# Mutating a minibinder against an archaeal methyltransferase domain

The target was a methyltransferase type 11 domain-containing protein from the TACK group of archaea. Its binding site combined exposed strand backbone, hydrophobic side chains and basic residues on the neighboring helices and loops.

Target sequence: MLDLLNKIFIWLQRWVQGIPSGLAHLYDRLATRYLEPSYEHIVEELRDKTSGEGLIVEVGCGTGKLLLKIAETLKPMSVMGIDISRAMIELSKRNLSRSRSRGLVDLILADAHNMPIRNQCVDLILSTSTLHHIRQPKRFFDECARVLKEDGEAWIYEFSHDAEYEDLRAIKTPRIFLKILAALHGIPRRIFEKGYIKKALENGGYRYKISYQGAVTKLILGKT

Starting design, an 84-residue minibinder: MTEKEKKLFKKMADFLSEYGGIYFVPDEEDIDDPEFIAKKVKRIFEVSSEEDLLNLLDKNSDNFSDEEYEELAEFIIEFAKKYV

Modelled complex:
């Protein structure tokens, strides 16, 4: 019977979104270890892609760990974090306040479907483990395209349970354990179906590329 | 900056934080530092449209006296002339 698992699942989702502070750190460590891309790898990709100037926006910035790493390693890039959760913004402020690079970072409490950012001013959008919370993927992609400069890109990373078995073995994590964590993370199954994300993209007029990096989908979205 | 400019940047920062959902991450020694506040407000104005800022003010107009409303509206309009 799935009833107990559904109760645990709902409880953990509430826990993540309205967290008592001590338990948020445990969840963050587990999600980071098993479901998220390496922030070190993302920063290396950014260094190869960017000139070290301009604006990076992270949608779904969570506790600010990626924001901090970018601000500390890719100076003088300006960085903005967007999150809909006040609790995440507060945690991000705490983490960032200890850095000498905190002056390069701003935080915005906002819905990703309607970013308070003008057209064509962002060089790069990052989003990690956030797409599964997005109720209207096409509207989110439209907002990304709207705020991006003509040559700007959005890099969107999300766990994909349709990753091939060999990809899972390469990360040395049992497939069943990844499925359990993905279910607890609240990822709808339709996000992992081939074609779902493609359907949201096909009528939008975007240039895009989808690839799999271990258990993680990387979507690169650009303007036409 | 003049004392009038410092006060006005502070009022705008408070408006953006209270009604705009914008959180500035201060240095430990820079809490309430007028130069830090001005830098952050200017950064937000570089990525925000004048129309969106005026609409935000209008939506919250009942929370301001007429004098406060006019002061903030003038700031938004004049800032665009200086930096656009």
């Amino acid at each position: 019977m799935l009833d107990l698992l559904n109760k645990i699942f709902i409880w953990l989702q509430r826990w993540v979104q309205g967290i008592p502070s001590g338990l948020a750190h445990l969840y963050d460590r587990l999600a980071t270890r098993y479901l998220e891309p390496s922030y070190e790898h993302i920063v290396e990709e950014l260094r190869d892609k960017t000139s070290g100037e301009g604006l990076i926006v992270e949608v779904g910035c969570g506790t600010g760990k990626l924001l901090l790493k970018i601000a500390e390693t890719l100076k003088p890039m300006s960085v903005m974090g967007i999150d809909i959760s006040r609790a995440m913004i507060e945690l991000s402020k705490r983490n960032l306040s200890r850095s000498r690079s905190r002056g390069l970072v701003d935080l915005i409490l906002a819905d990703a479907h309607n970013m308070p950012i003008r057209n064509q001013c962002v060089d790069l959008i990052l989003s990690t483990s956030t797409l599964h919370h997005i109720r209207q993927p096409k509207r989110f992609f439209d907002e990304c395209a709207r705020v991006l400069k003509e040559d700007g890109e959005a890099w969107i990373y999300e766990f994909s349970h349709d990753a091939e078995y060999e990809d899972l073995r390469a990360i040395k994590t049992p497939r069943i354990f990844l499925k359990i964590l993905a279910a607890l993370h609240g990822i709808p199954r339709r996000i992992f179906e081939k074609g779902y994300i493609k359907k949201a993209l096909e009528n939008g007029g975007y240039r895009y590329k989808i690839s799999y990096q271990g258990a993680v989908t990387k979507l690169i979205l650009g303007k036409t | 900056m003049t004392e009038k400019e410092k006060k006005l940047f502070k009022k705008m920062a408070d408006f953006l934080s209270e009604y705009g959902g914008i959180y500035f991450v201060p240095d430990e020694e820079d809490i309430d530092d007028p130069e830090f506040i001005a830098k952050k407000v200017k950064r937000i104005f570089e990525v925000s449209s004048e129309e969106d800022l005026l609409n935000l003010l209008d939506k919250n107009s009942d929370n301001f006296s007429d004098e406060e409303y006019e002061e903030l509206a003038e700031f938004i309009i004049e800032f665009a002339k200086k930096y656009v």

Nothing was tested in the laboratory; all structures and all effects on binding were computed.

In the starting complex, a binder loop running through Gly21, Tyr23, Val25 and Asp27 lay along the target's strand at Leu107 and Leu109 and reached its Arg102. The binder's helix 3 extended the interface toward target Met80 and Arg118. Each step made one mutation in the incumbent, the best design up to that point, and was judged against it.

## Helix 3 and the strand edge

Step 1 introduced E46K in helix 3, where the backbone of Glu46 hydrogen-bonded to target Arg118. For the E46K variant, the predicted strength of binding shrank, and the mutation was dropped. The complex could not be modelled with confidence, so no new contacts could be assigned. Placing a positive charge near Arg118 may have been unfavorable.

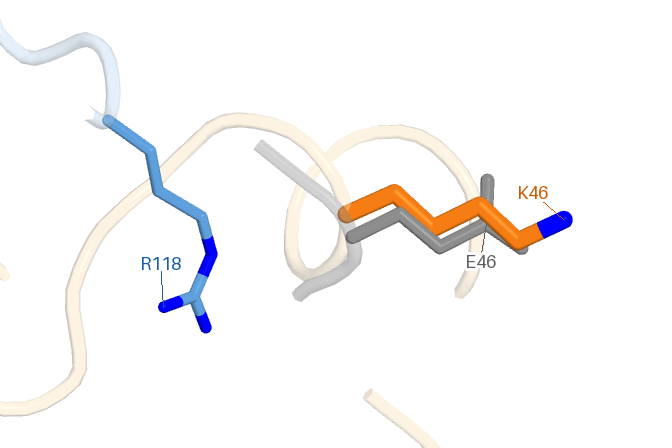
E46K near target Arg118, with the old side chain in gray, the new one in orange and target residues in blue. In every panel, a dashed line is a polar contact in that particular model; the text counts only contacts that most of the models share.

Step 2 made G21M in the binder loop, where Gly21 formed a backbone-to-backbone hydrogen bond with target Leu109. Predicted binding under G21M was impaired, and glycine stayed. Met21 only grazed target Leu107, Ile108 and Leu109, and the hydrogen bond was absent. Glycine probably allowed a close approach or backbone shape that methionine could not.

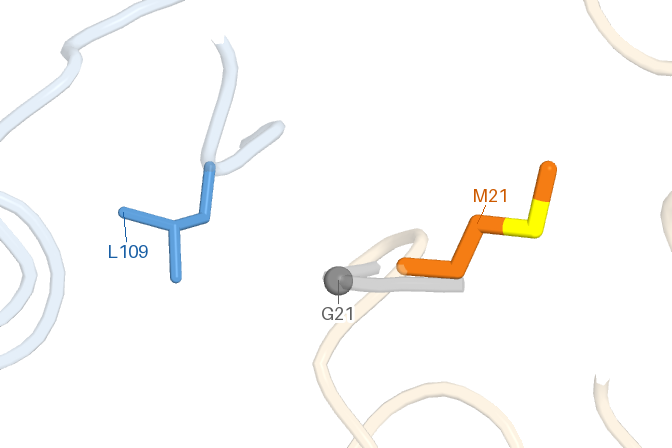
G21M beside target Leu109.

Step 3 tested K40V in helix 3. Lys40 hydrogen-bonded to the backbone of target Gly103 and Val105 and formed a salt bridge with Asp106. When K40V was introduced into the incumbent, predicted binding declined sharply, and the mutation was rejected. The variant had no reliable placement on the target. Valine is short and uncharged, so it presumably could replace none of the lysine's polar interactions.

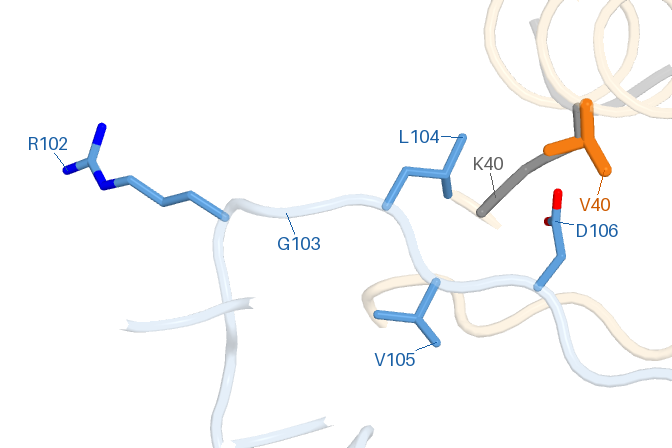
K40V with target residues Arg102 through Asp106.

Step 4 placed I44P in the same helix, where Ile44 made only marginal contact with target Met80. For this variant, the computed strength of binding shrank greatly, and Ile44 was retained. The binding geometry was left uncertain. Proline lacks a backbone amide hydrogen and likely distorted the helix that presented Lys40, Arg43 and Val47.

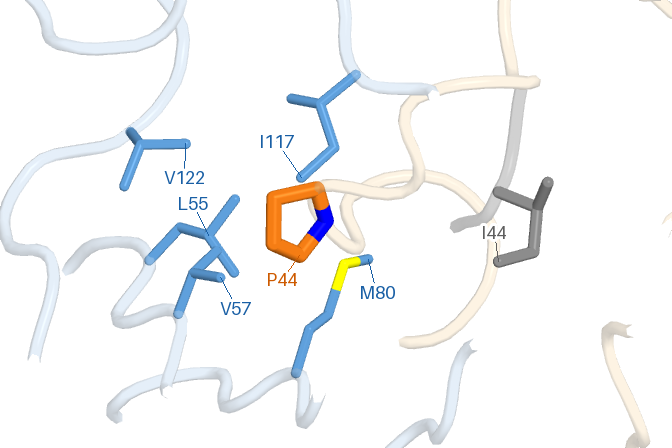
I44P laid onto the earlier design's pose, with target Leu55, Val57, Met80, Ile117 and Val122.

## The interface rim and its supporting residues

Step 5 made S48L in the loop after helix 3, where the backbone of Ser48 hydrogen-bonded to target Arg118. Predicted binding under S48L was improved, and the variant became the incumbent. Leu48 lightly touched target Pro116 and Arg118, without the hydrogen bond. A nonpolar side chain may suit the proline ring, but contacts this sparse did not fully explain the gain.

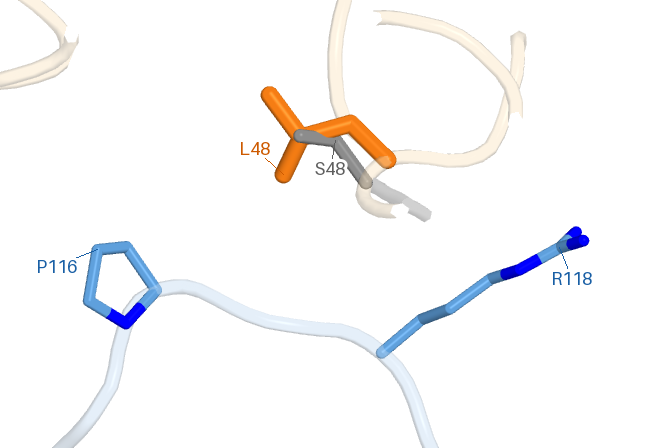
S48L near target Pro116 and Arg118.

Step 6 tested F15V in helix 1, at a residue with no persistent target contact. With F15V in the incumbent, modelled binding declined steeply, and the mutation was discarded. No dependable complex emerged. The effect was probably indirect, since shrinking an aromatic side chain can loosen the packing of the binder's own fold.

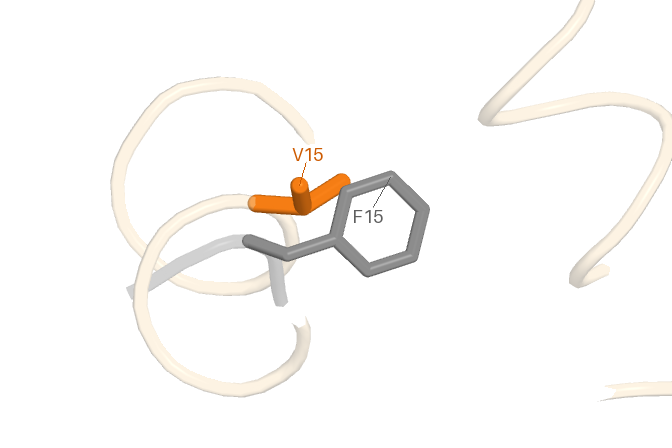
F15V, with no target residue close enough to be drawn.

Step 7 introduced F24Y in the binder loop, where Phe24 packed against target Asp106. For the F24Y variant, the expected strength of binding fell, so phenylalanine was kept. Tyr24 barely reached Asp106, and binder Tyr23 lost its packing on target Leu109, although Leu48 gained packing on target Pro116. The added hydroxyl may have shifted the loop along the strand.

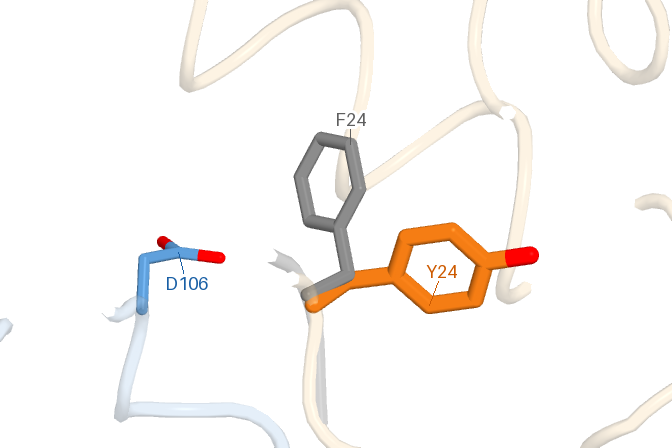
F24Y beside target Asp106.

Step 8 applied K40V again, now with Leu48 present. Here Lys40 packed against target Gly103 and Asp106 while keeping its hydrogen bonds and salt bridge. Predicted binding was again severely impaired, and the incumbent stood. The model once more failed to position the binder confidently, which supported a role for Lys40 as an anchor in both backgrounds.

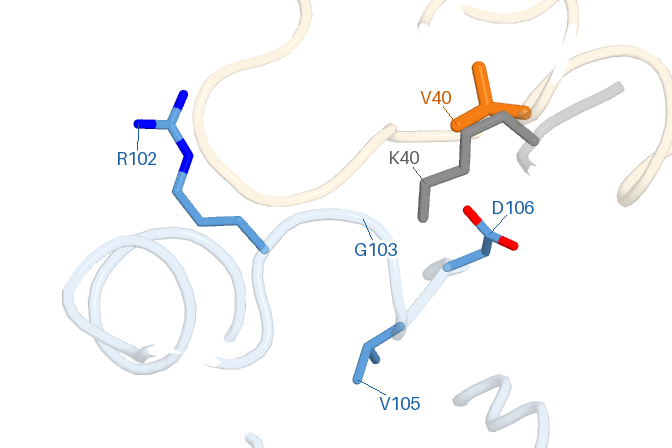
K40V with target Arg102, Gly103, Val105 and Asp106.

## The loops facing Arg102 and Pro116

Step 9 made D27Q. Binder Asp27 packed against target Arg102 and formed a salt bridge with it. When D27Q was introduced, predicted binding improved, and the mutation was carried forward with S48L. Gln27 still packed on Arg102 and hydrogen-bonded to the backbone of target Ser97, while binder Glu29 took up a salt bridge with Arg102. Removing the charge at position 27 may have let a better-placed acid pair with the arginine.

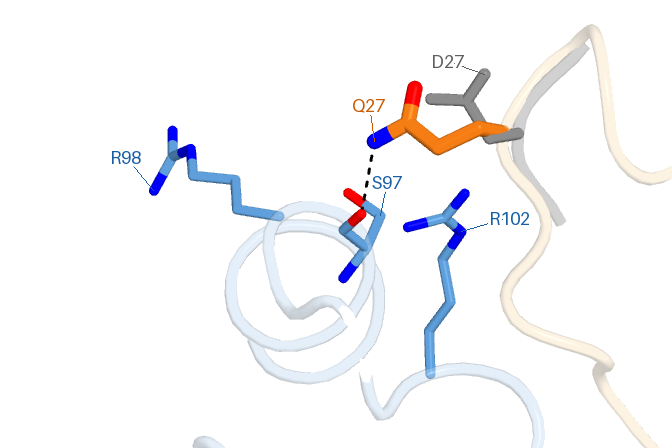
D27Q with target Ser97, Arg98 and Arg102.

Step 10 tested L48M, replacing the leucine that brushed target Pro116 and Arg118. For the L48M variant, the predicted strength of binding shrank, and Leu48 remained. Met48 touched the same residues just as lightly, but binder Val47 lost its packing on target Ile117. Hydrophobicity alone was apparently insufficient, and branched leucine may have held its neighbor in place better than flexible methionine.

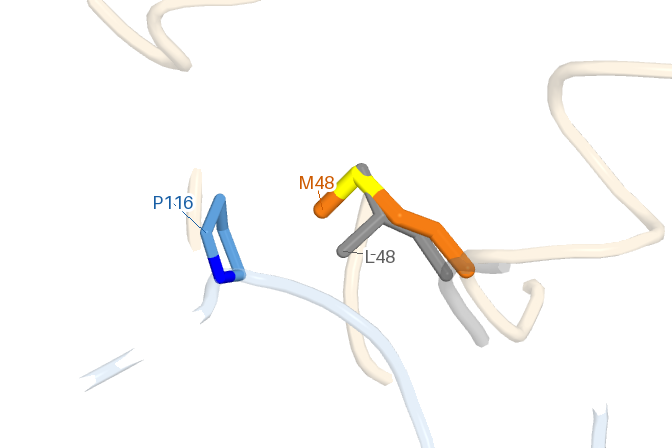
L48M near target Pro116.

Step 11 introduced P26W in the binder loop, where Pro26 scarcely touched target Arg102. Computed binding under P26W was greatly improved, and the variant became the incumbent. Trp26 itself only skimmed target Ser97 and Arg102, but its neighbors rearranged. Binder Val25 gained packing on target Val105 and Asp106 and a backbone hydrogen bond to Asp106, while leaving Arg102. Binder Tyr23 lost packing on target Leu107, and Phe24 lost it on Asp106.

Replacing proline may have freed the loop to settle against the strand. No other residue was tried here, so the loss of proline could not be separated from the addition of tryptophan.

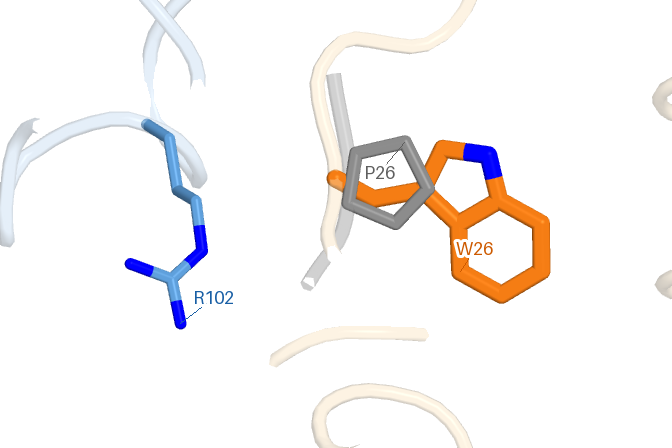
P26W near target Arg102.

## The flanks of helix 3 and the adjoining loops

Step 12 made F36V in helix 3, where Phe36 packed against target Arg102 and Gly103. With F36V introduced, predicted binding held about steady, and the incumbent was unchanged. Val36 kept only a faint contact with Gly103. However, binder Asp30 gained packing on Arg102, Lys39 packed on target Leu104, and Arg43 hydrogen-bonded to the Leu104 backbone. These contacts may have offset the lost ring.

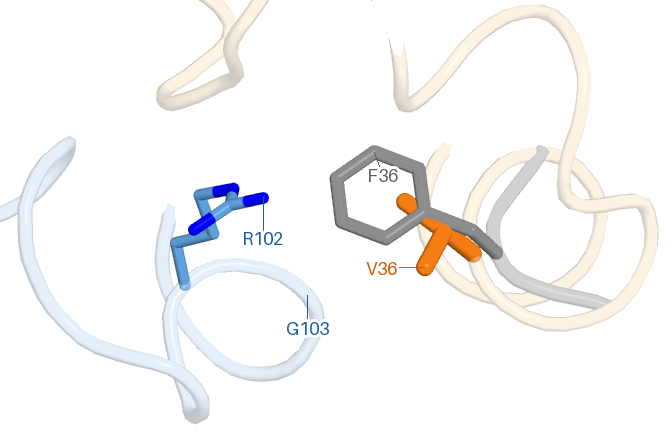
F36V with target Arg102 and Gly103.

Step 13 tested S49E in the loop after helix 3, where Ser49 lay at the fringe of target Arg118. For the S49E variant, the expected strength of binding persisted at about the same level, and the mutation was not adopted. Glu49 packed against Arg118 and formed a salt bridge with it, and binder Tyr23 regained packing on target Leu107. Binder Phe45, though, lost its backbone hydrogen bond to Arg118, so the gains and the loss may have cancelled.

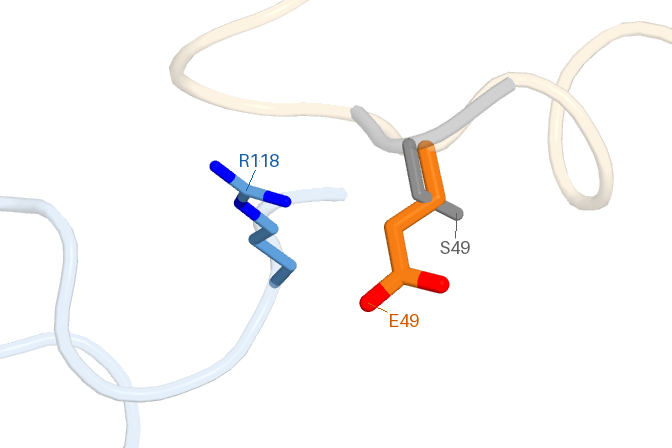
S49E beside target Arg118.

Step 14 introduced K39N in helix 3, where Lys39 made slight contact with target Gly103. Predicted binding under K39N was essentially preserved, and the incumbent kept its lysine. Asn39 had no lasting contact with the target. Unlike neighboring Lys40, this position appeared to contribute little.

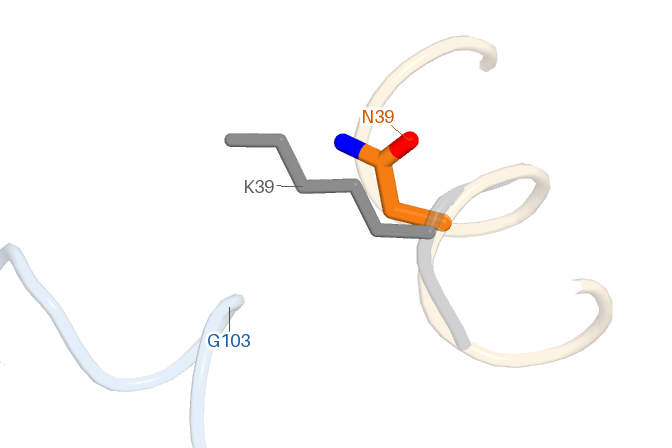
K39N near target Gly103.

Step 15 made Q27A. Binder Gln27 hydrogen-bonded to the backbone of target Ser97 and packed against Ser97 and Arg102. When Q27A was introduced, modelled binding held roughly steady, and Gln27 was retained. Ala27 kept only the packing on Arg102. The glutamine's hydrogen bond therefore seemed dispensable, suggesting that the gain from D27Q came mainly from removing aspartate.

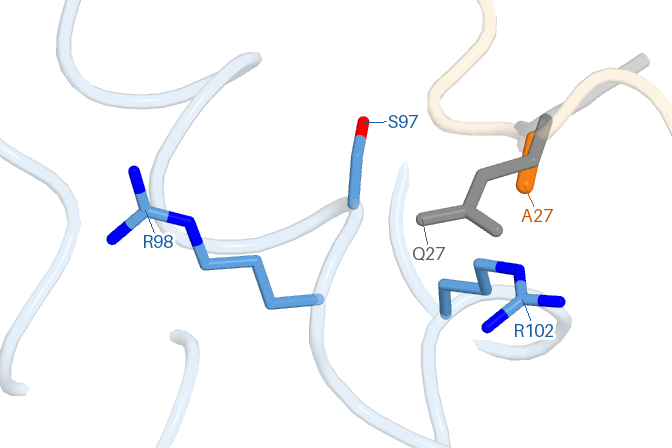
Q27A with target Ser97, Arg98 and Arg102.

## The assembled interface

The best design carried P26W/D27Q/S48L. It was predicted to bind far better than the starting design, and its interface was modelled with confidence.

Final sequence: MTEKEKKLFKKMADFLSEYGGIYFVWQEEDIDDPEFIAKKVKRIFEVLSEEDLLNLLDKNSDNFSDEEYEELAEFIIEFAKKYV

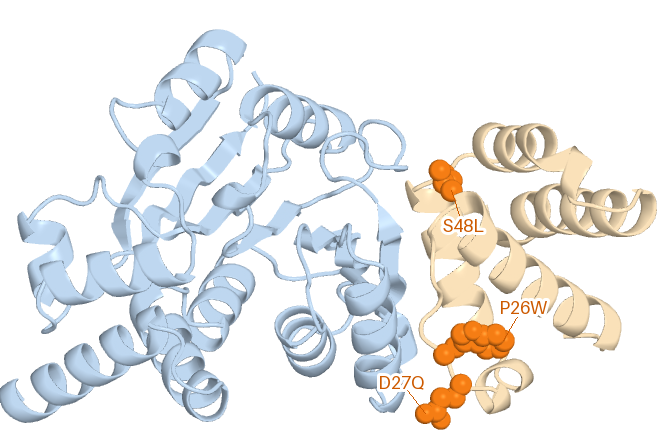
The final complex, with the target in pale blue, the binder in pale orange and side chains that differ from the start as orange spheres.

The predictions favored a binder loop lying closely along the target's strand, with backbone hydrogen bonds from Gly21 to Leu109, Tyr23 to Leu107 and Val25 to Asp106. Tyr23 also hydrogen-bonded to target Arg86 and packed on Ile89, while Val25 supplied a compact hydrophobic group against Leu96, Val105 and Leu107. In this loop, the predictions preferred glycine to methionine at 21, phenylalanine to tyrosine at 24 and tryptophan to proline at 26. A neutral residue suited position 27, with binder Glu29 and Asp30 supplying the acids for target Arg102.

On helix 3, the favored design directed long, basic side chains, Lys40 and Arg43, at target Asp106 and the nearby backbone. Binder Val47 provided hydrophobic packing on target Met80 and Ile117, and the backbone of residues 45 to 47 held target Arg118. Leucine was the best residue tried at 48, whereas positions 36, 39 and 49 tolerated the substitutions tested. The predictions argued against lysine at 46 and, most strongly, against valine in place of Lys40, proline at 44 within helix 3, and trimming Phe15 to valine, even though that residue lay away from the target.